# Designing a minibinder for a chloramphenicol phosphotransferase-like protein

The target is a chloramphenicol phosphotransferase-like protein from Propionibacteriales.

Target sequence: MSLAEEFERVGERPTPPTGRVIVITGAMAAGKSTVAELLATRLEKSVHIRGDSFRRMIVNGRAEMTLDPTPEALAQRRLRYRLASDVADAYAAEGFDSIVQDVIVGPDLPRFVEQIQTPERYLIVLSPSVSVLEWREQQRKKQHDVHFSAGAMDNTLRRETDKIGYWLDSSAQSPEETVDDILSHLDRARV

Starting binder sequence: SVYIAGILYEIFQNIYDNPDSYTESVDKDGNIVLTEKKSGSQLIQTVDKAGKPILVVKKSEKQQ

Co-folded model of the target and the binder:
């Protein structure tokens, strides 16, 4: 008697087909949250996993990131990524498309991908132009005394981040057009 | 040589929430420098060899 036959005999529902894990990353102000939520609404069975949620769940003992990170701050950061990939895999095992949205760049990007156990896994890096990033950041908050350019941040991210997945220039796209582009090129996003 | 791109977002959140924890200056080469008061570590806007602006972290000597 096969394992599948045993499950049907016990009266449990059949295991649904495994869903996909779709990672949407990119710089601050790249539109990740809007694109991830809209993509989720376009899929029949989906979840939007906001990576900052796991940090916000820490009520006491949260270790803040600084220019000289403590071992605890680094451990909590690794925990945040582990929880995001584990939750994504859990939903995918239940037949959901899991859309993971976070800032995952540099050496963390290939490491995060390796943590995903779901075979159908996809990576999109939203990479609008520096001028678009600067405009969006200015709309969000007043200029500070500290004036590091969005270009410096974007160049740093691009230098340190392996070019894996689908790097999508969304500068001239609406969120809807960006989602259409993602869905049209999922084969290019396969990792 | 510390990897910063992945933690850069979290560092800026800390700076915005705690501006009095940092001092801004300009170094001898004209680079904008943000110094973290507690650690002495610095976030520096400089240029790469192609002339593009980049951010680097320089940890204080007491940590090295």
């Amino acid at each position: 008697m096969s394992l599948a036959e045993e499950f049907e005999r016990v009266g449990e529902r059949p295991t649904p087909p495994t869903g996909r894990v779709i990672v949407i990353t990119g710089a601050m102000a790249a539109g990740k949250s809007t694109v991830a939520e809209l993509l989720a609404t376009r899929l029949e069975k989906s979840v939007h996993i906001r990576g900052d949620s796991f940090r916000r769940m820490i009520v006491n003992g949260r270790a803040e990131m600084t220019l000289d990170p403590t071992p605890e701050a680094l451990a909590q950061r690794r925990l945040r990524y582990r929880l995001a990939s584990d939750v994504a895999d859990a939903y995918a095992a239940e037949g959901f498309d899991s859309i993971v949205q976070d800032v995952i760049v540099g050496p963390d990007l290939p490491r995060f991908v390796e943590q995903i156990q779901t075979p159908e896994r996809y990576l999109i890096v939203l990479s609008p132009s520096v001028s678009v990033l600067e405009w969006r950041e200015q709309q969000r908050k007043k200029q500070h005394d500290v004036h590091f350019s969005a270009g410096a941040m974007d160049n740093t991210l691009r230098r340190e981040t392996d070019k894996i997945g689908y790097w999508l220039d969304s500068s001239a796209q609406s969120p809807e057009e960006t989602v259409d582009d993602i869905l049209s090129h999922l084969d290019r996003a396969r990792v | 040589s510390v990897y910063i791109a992945g933690i850069l977002y979290e560092i800026f959140q800390n700076i915005y929430d705690n501006p009095d924890s940092y001092t801004e200056s300009v170094d001898k080469d004209g680079n904008i420098v943000l110094t973290e008061k507690k650690s002495g570590s610095q976030l520096i806007q400089t240029v790469d060899k192609a002339g593009k602006p980049i951010l680097v972290v320089k940890k204080s000597e007491k940590q090295q």

All structures and binding outcomes here are model predictions, so experiments could show something different.

## Candidate 1

Q: Is there any predicted binding benefit from Leu8Met + Glu36Val + Leu55Lys in the binder?

A: None. The set is a large predicted liability, so the starting design remains the current lead. No reliable bound arrangement emerges. Originally, Leu8 touches target Met153, Glu36 hydrogen-bonds to the backbone of target Leu67, and Leu55 rests against target Phe148, Ala152 and Met153. Putting lysine's charge on that greasy patch is a plausible cause, though no replacement is tested alone.

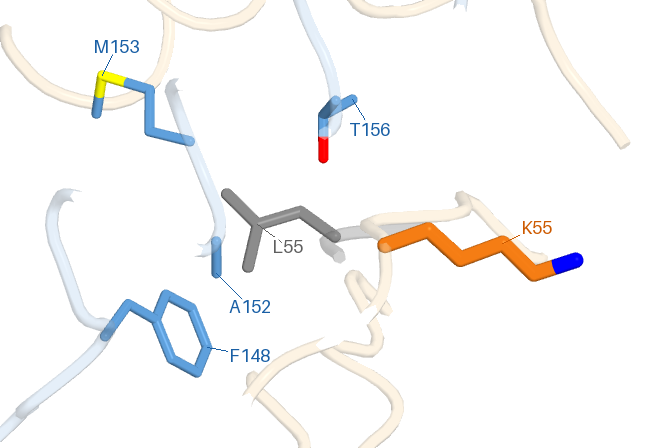
Leu55Lys laid onto the earlier pose, with the old side chain gray, the new one orange, and target Phe148, Ala152, Met153 and Thr156 blue. Each close-up shows one of several predicted models, with close polar atoms joined by dashes; some don't hold up in repeat predictions, and the text doesn't count them.

## Candidate 2

Q: Does Ile7Leu + Glu36Lys + Lys59Leu undermine what the current lead does well?

A: Yes, predicted binding weakens, and the lead stays. Leu7, in the binder's helix, adds contact with target Leu74. Position 59 loses its salt bridge to target Asp68. Lys36 takes over that bridge but lets go of target Leu67, perhaps a poor exchange.

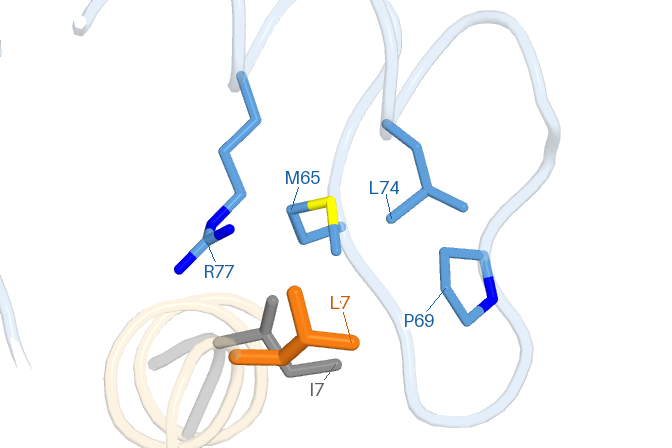
Ile7Leu beside target Met65, Pro69, Leu74 and Arg77.

## Candidate 3

Q: Is predicted binding tighter or looser after Ile7Leu + Ile32Lys?

A: Neither, really, so neither replacement is kept. Leu7 meets target Met65 and Arg77, as the similarly hydrophobic isoleucine does. On the binder's second strand, Lys32 still lies against target Phe148 and adds a hydrogen bond to the backbone of target His147. Meanwhile, binder Glu36 loses its backbone partner, target Leu67.

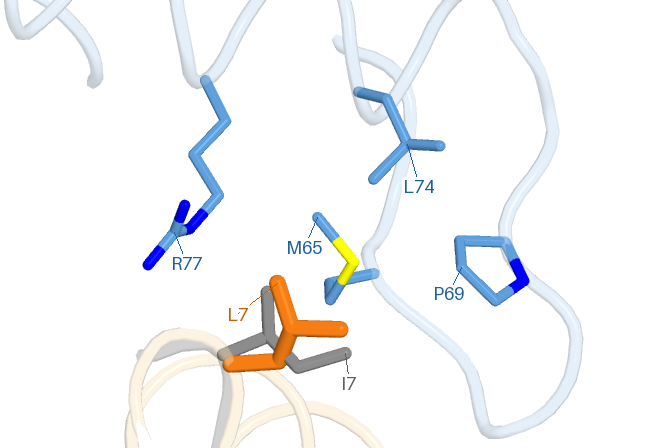
Ile7Leu with target Met65, Pro69, Leu74 and Arg77.

## Candidate 4

Q: Would the Ala5Lys + Ile7Leu + Tyr9Leu variant outcompete the current lead?

A: No, it is predicted to lose and is set aside. At the start of the binder's helix, Ala5 fits against target Leu157 and Glu160, bonding to the latter through its backbone. Lys5 only grazes that glutamate, suggesting little room for a long side chain. Leu9 also loses target Met28, while Leu7 keeps its partners.

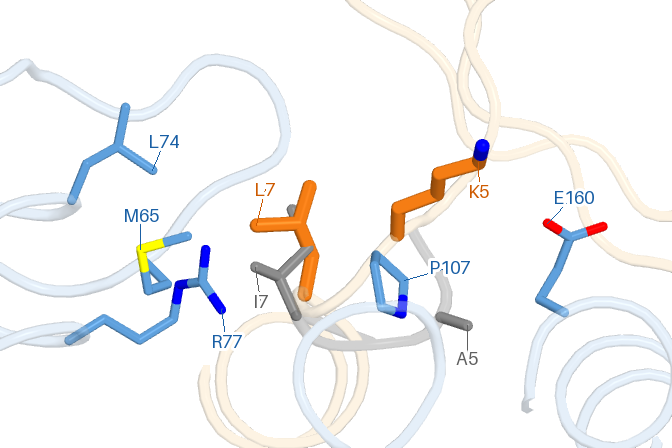
Ala5Lys + Ile7Leu, with the old binder laid onto the new pose, near target Met65, Arg77, Pro107 and Glu160.

## Candidate 5

Q: What is the expected binding outcome of Tyr3Pro + Tyr16Thr + Gln45Glu?

A: Probably improved binding, and this becomes the current lead. On the binder's third strand, Glu45 preserves glutamine's contacts and adds a hydrogen bond to the side chain of target Ser149, whose hydroxyl suits a carboxylate. Pro3 keeps target Pro107 but loses target Glu160, and Thr16 scarcely reaches target His144. The new bond may help, but the credit belongs to the set.

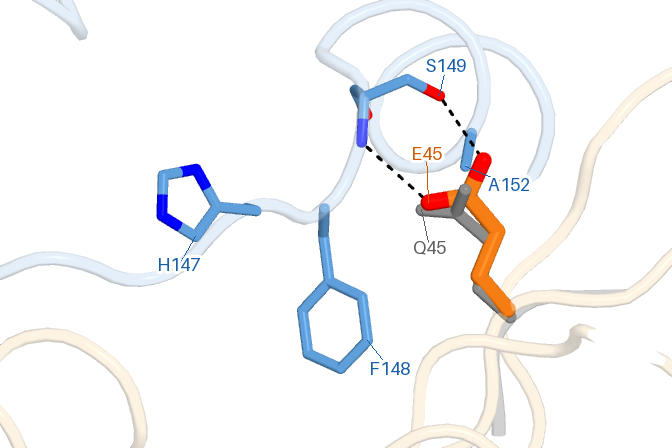
Gln45Glu with target His147, Phe148, Ser149 and Ala152.

## Candidate 6

Q: Is any binding benefit expected from Ala5Glu + Ile11Lys + Pro19Asp?

A: None. The set is a severe predicted liability and is dropped. No dependable complex emerges. In the lead, Ala5 touches target Glu160, helix residue Ile11 covers target Met65, Thr66 and Leu67, and Pro19 meets target His144. Repulsion between acids at position 5 and charge burial at position 11 are both plausible problems.

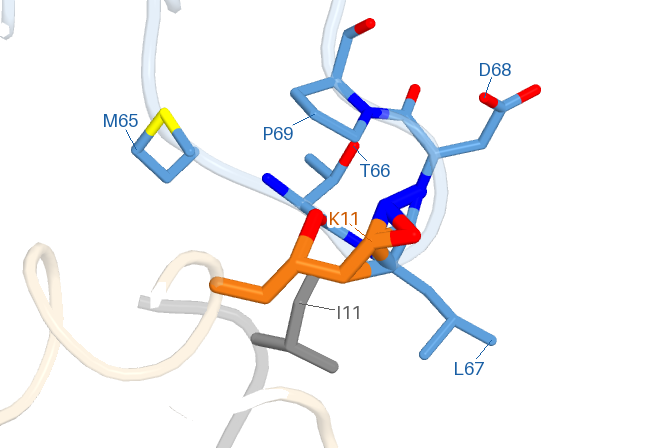
Ile11Lys beside the target loop from Met65 to Pro69.

## Candidate 7

Q: Does Tyr9Asn + Asn18His undermine the current lead's modelled binding?

A: No, it builds on it in the prediction, and both replacements carry forward. Helix residue Asn9 still touches target Met28 and Val103, so an aromatic ring seems unnecessary there. Binder loop position 18, previously without a stable partner, now hydrogen-bonds through histidine to target Glu64. Either change could supply the gain.

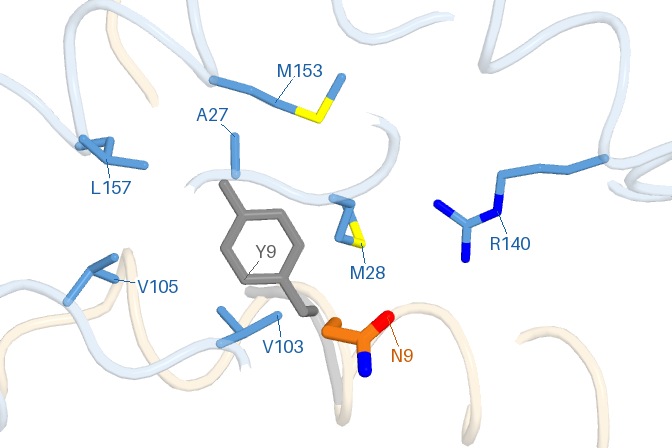
Tyr9Asn among target Met28, Val103, Val105, Met153 and Leu157.

## Candidate 8

Q: Is computed binding tighter or looser after Ile7Tyr + Phe12Met + Asn14His?

A: Neither, really, and the lead is unchanged. Along the binder's helix, Tyr7 gains target Arg77, and His14 hydrogen-bonds to target Glu64. Met12 keeps target Phe148 but loses target Met28 and Met153, which the broader phenylalanine reaches. Gains and losses may cancel.

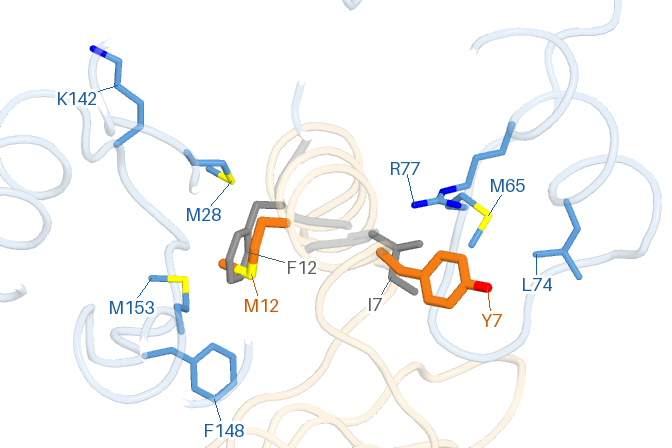
Phe12Met + Ile7Tyr with target Met28, Met65, Arg77, Phe148 and Met153.

## Candidate 9

Q: Would Ile11Tyr + Tyr22Trp + Lys52Thr outcompete the current lead for the target?

A: No, it is predicted to lose badly and is discarded. Tyr11 loses target Met65. On the binder's first strand, Trp22 meets target Val146 instead of brushing target Leu67, while Thr52 retains target Asn155. Binder Glu10 also loses its salt bridge to target Arg77, suggesting that the bulkier rings disturb how the helix sits.

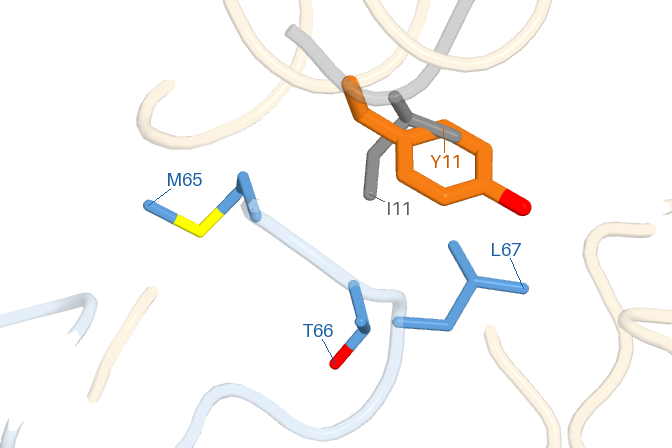
Ile11Tyr beside target Met65, Thr66 and Leu67.

## Candidate 10

Q: What binding outcome is expected from Ile7Tyr + Ser21Ala + Lys49Glu?

A: Binding is predicted to improve, making this the current lead. Tyr7 spans target Met65, Leu74 and Arg77, where isoleucine reaches only the methionine. In the binder's loops, Glu49 gains a salt bridge to target Arg159, and Ala21 makes no lasting contact. Wider packing and complementary charge may both contribute, although Tyr7 brings no net gain in candidate 8.

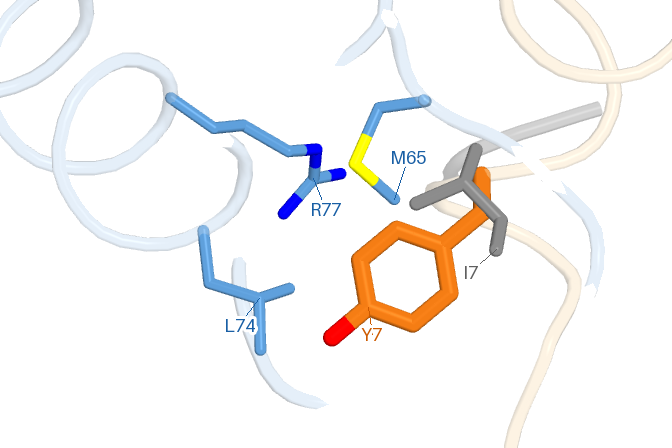
Ile7Tyr with target Met65, Leu74 and Arg77.

## Candidate 11

Q: Does Tyr22Leu + Gln42Phe offer any predicted binding benefit?

A: None. The pair is a major predicted liability and is not kept. The shorter Leu22 largely gives up tyrosine's contact with target Leu67, and Phe42, like the glutamine before it, only skims that residue. Binder Asn14 and His18 also lose their hydrogen bonds to target Glu64, so the fit along this whole target loop may suffer.

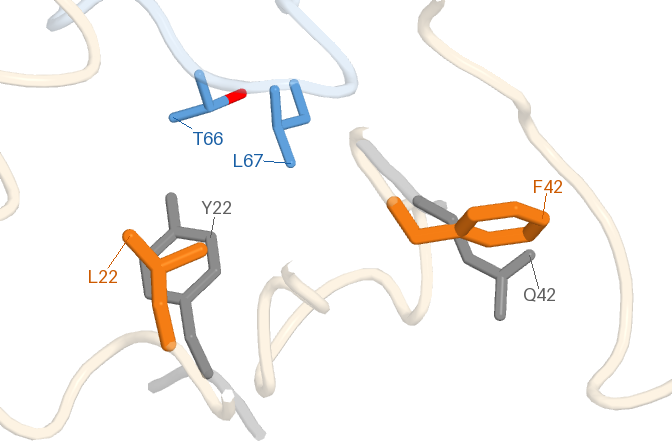
Tyr22Leu + Gln42Phe near target Thr66 and Leu67.

## Candidate 12

Q: Does Asn14Gly + Glu49Ala undermine the current lead's strengths?

A: Yes, modelled binding declines, so the lead stands. Gly14 has no side chain to bond with target Glu64, and binder His18 loses that partner too. Ala49 cannot form the salt bridge to target Arg159. These polar losses offer a likely explanation, and glycine may also loosen the helix.

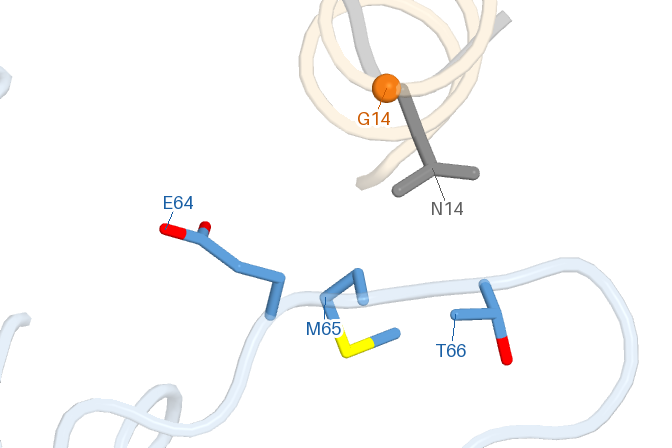
Asn14Gly beside target Glu64, Met65 and Thr66.

## Candidate 13

Q: Is tighter or looser binding expected after Ile15Met + Lys52Ser?

A: Neither, really, and the lead stays. Helix residue Met15 touches target His144 as isoleucine does, while the short Ser52 on the fourth strand hardly reaches target Asn155. Other contacts come and go, and both binder positions appear fairly tolerant.

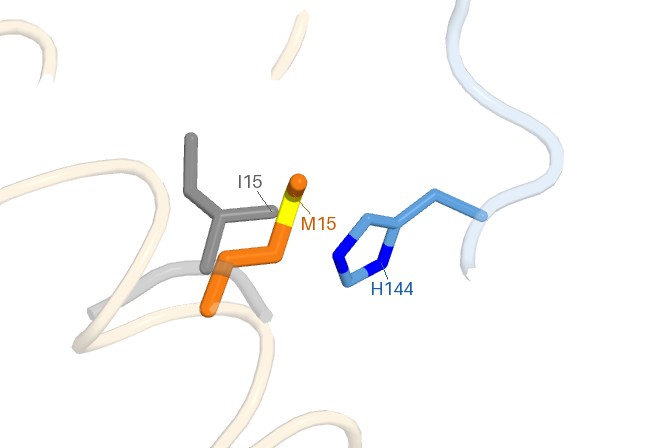
Ile15Met beside target His144.

## Candidate 14

Q: Would the Lys52Leu + Leu55Glu + Lys59Ser variant outcompete the current lead?

A: No, it would plausibly lose, according to the prediction, and is dropped. On the binder's fourth strand, Glu55 forms a salt bridge with target Arg159 but leaves target Phe148, Ala152 and Met153. Leu52 loses target Asn155, and Ser59 loses target Asp68. The new charge pair apparently cannot repay these combined losses.

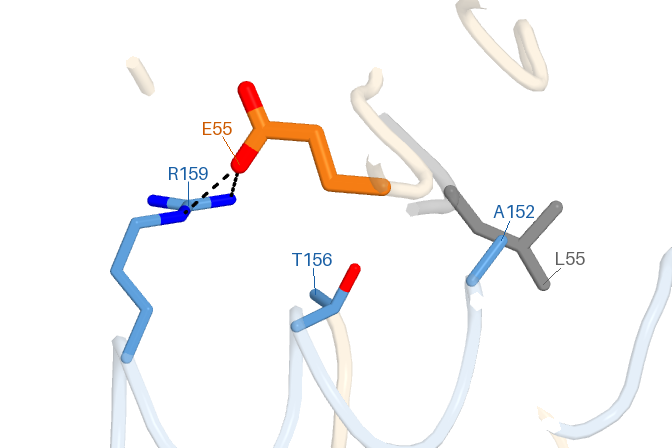
Leu55Glu, with the old binder laid onto the new pose, near target Ala152, Thr156 and Arg159.

## Candidate 15

Q: What is the expected binding outcome of Tyr7Lys + Tyr22Glu + Glu24Arg?

A: Probably greatly diminished binding, so the lead holds. The binder cannot be placed with confidence. In the lead, Tyr7 covers target Met65, Leu74 and Arg77, Tyr22 meets target Leu67, and Glu24 touches target Val146. Exchanging both rings for charges may sacrifice packing, and Lys7 could repel the target arginine.

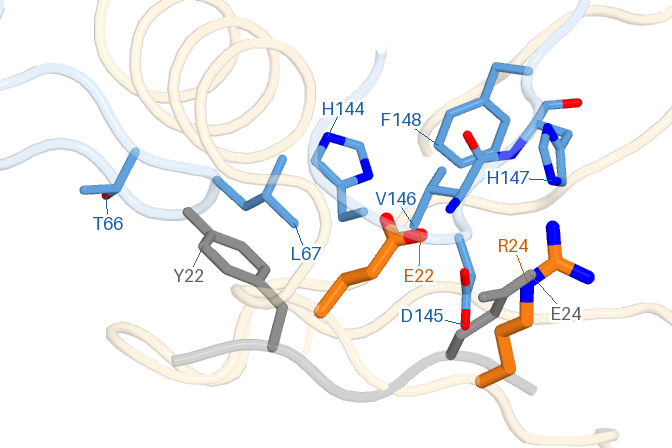
Glu24Arg + Tyr22Glu laid onto the earlier pose, near target Leu67, Asp145, Val146 and Phe148.

## Candidate 16

Q: Is there any computed binding benefit from Gln42Glu + Glu45Asn?

A: None. The pair is a predicted liability and is left behind. Binder position 42 stays at the fringe of target Leu67. Asn45 keeps target Phe148 but loses target Ala152 and the hydrogen bonding to target Ser149, plausibly because it is shorter than either glutamate or glutamine.

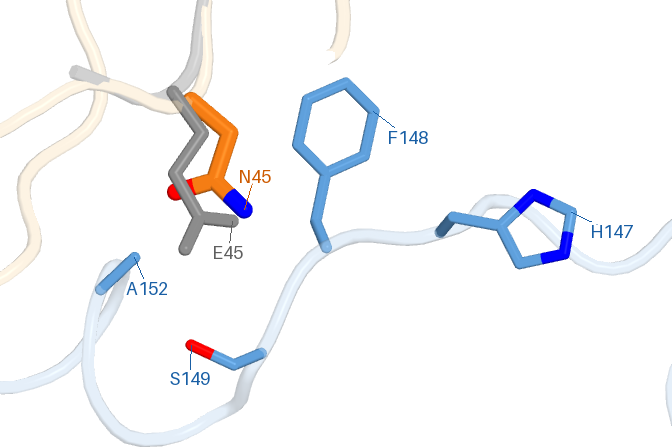
Glu45Asn with target His147, Phe148, Ser149 and Ala152.

## Candidate 17

Q: Does Ile4Thr + Ile44Trp undermine what the current lead does well?

A: Yes, predicted binding is weaker, and neither replacement is kept. Binder loop position 4 still hydrogen-bonds to target Glu160, though no longer through its backbone, and binder Pro3 loses that glutamate. Strand position 44 only brushes target Phe148 either way. These small shifts do not clearly explain the result.

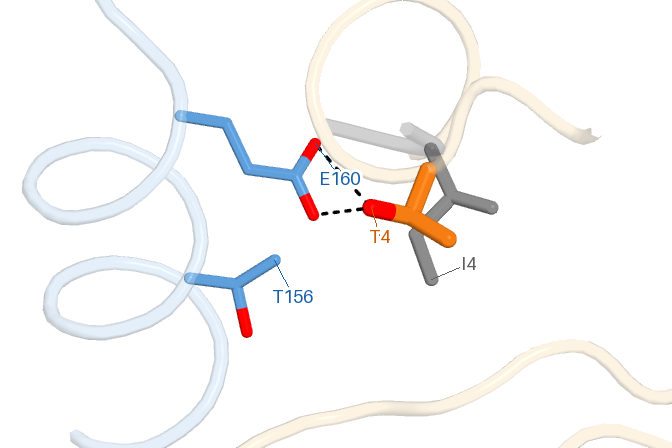
Ile4Thr near target Thr156 and Glu160.

## What this target wants from a binder

Candidate 10 is the best design overall, with a confidently modelled interface and far better predicted binding than the start. It carries Tyr3Pro + Ile7Tyr + Tyr9Asn + Tyr16Thr + Asn18His + Ser21Ala + Gln45Glu + Lys49Glu.

Final binder sequence: SVPIAGYLNEIFQNITDHPDAYTESVDKDGNIVLTEKKSGSQLIETVDEAGKPILVVKKSEKQQ

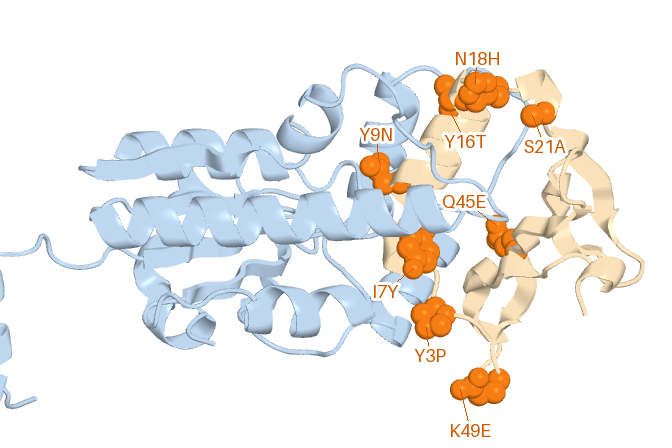
The final complex, with the target pale blue, the binder pale orange, and side chains that differ from the start as orange spheres.

Because the replacements come in groups, preferences at single positions are inferences. The predictions favor hydrophobic packing in two areas. Binder Phe12 and Leu55 cover target Phe148 and Met153, with binder Ile32, Leu34 and Leu43 also around the target phenylalanine. Binder Tyr7, Ile11 and Tyr22 hold the target loop containing Met65 and Leu67.

Around these patches, the predictions favor matched polar partners. Binder Glu10 pairs with target Arg77 and Arg80, binder Asp48 and Glu49 with target Arg159, and binder Lys59 with target Asp68. Hydrogen-bond donors at binder positions 14 and 18 suit target Glu64, a long acceptor at 45 suits target Ser149, and a small residue at 5 lets the backbone reach target Glu160.

The predictions disfavor sets that put charges at binder positions 5, 7, 11, 22 or 55, enlarge 11 and 22 together, or shorten the side chains at 14, 22, 45 or 49 until they miss their partners.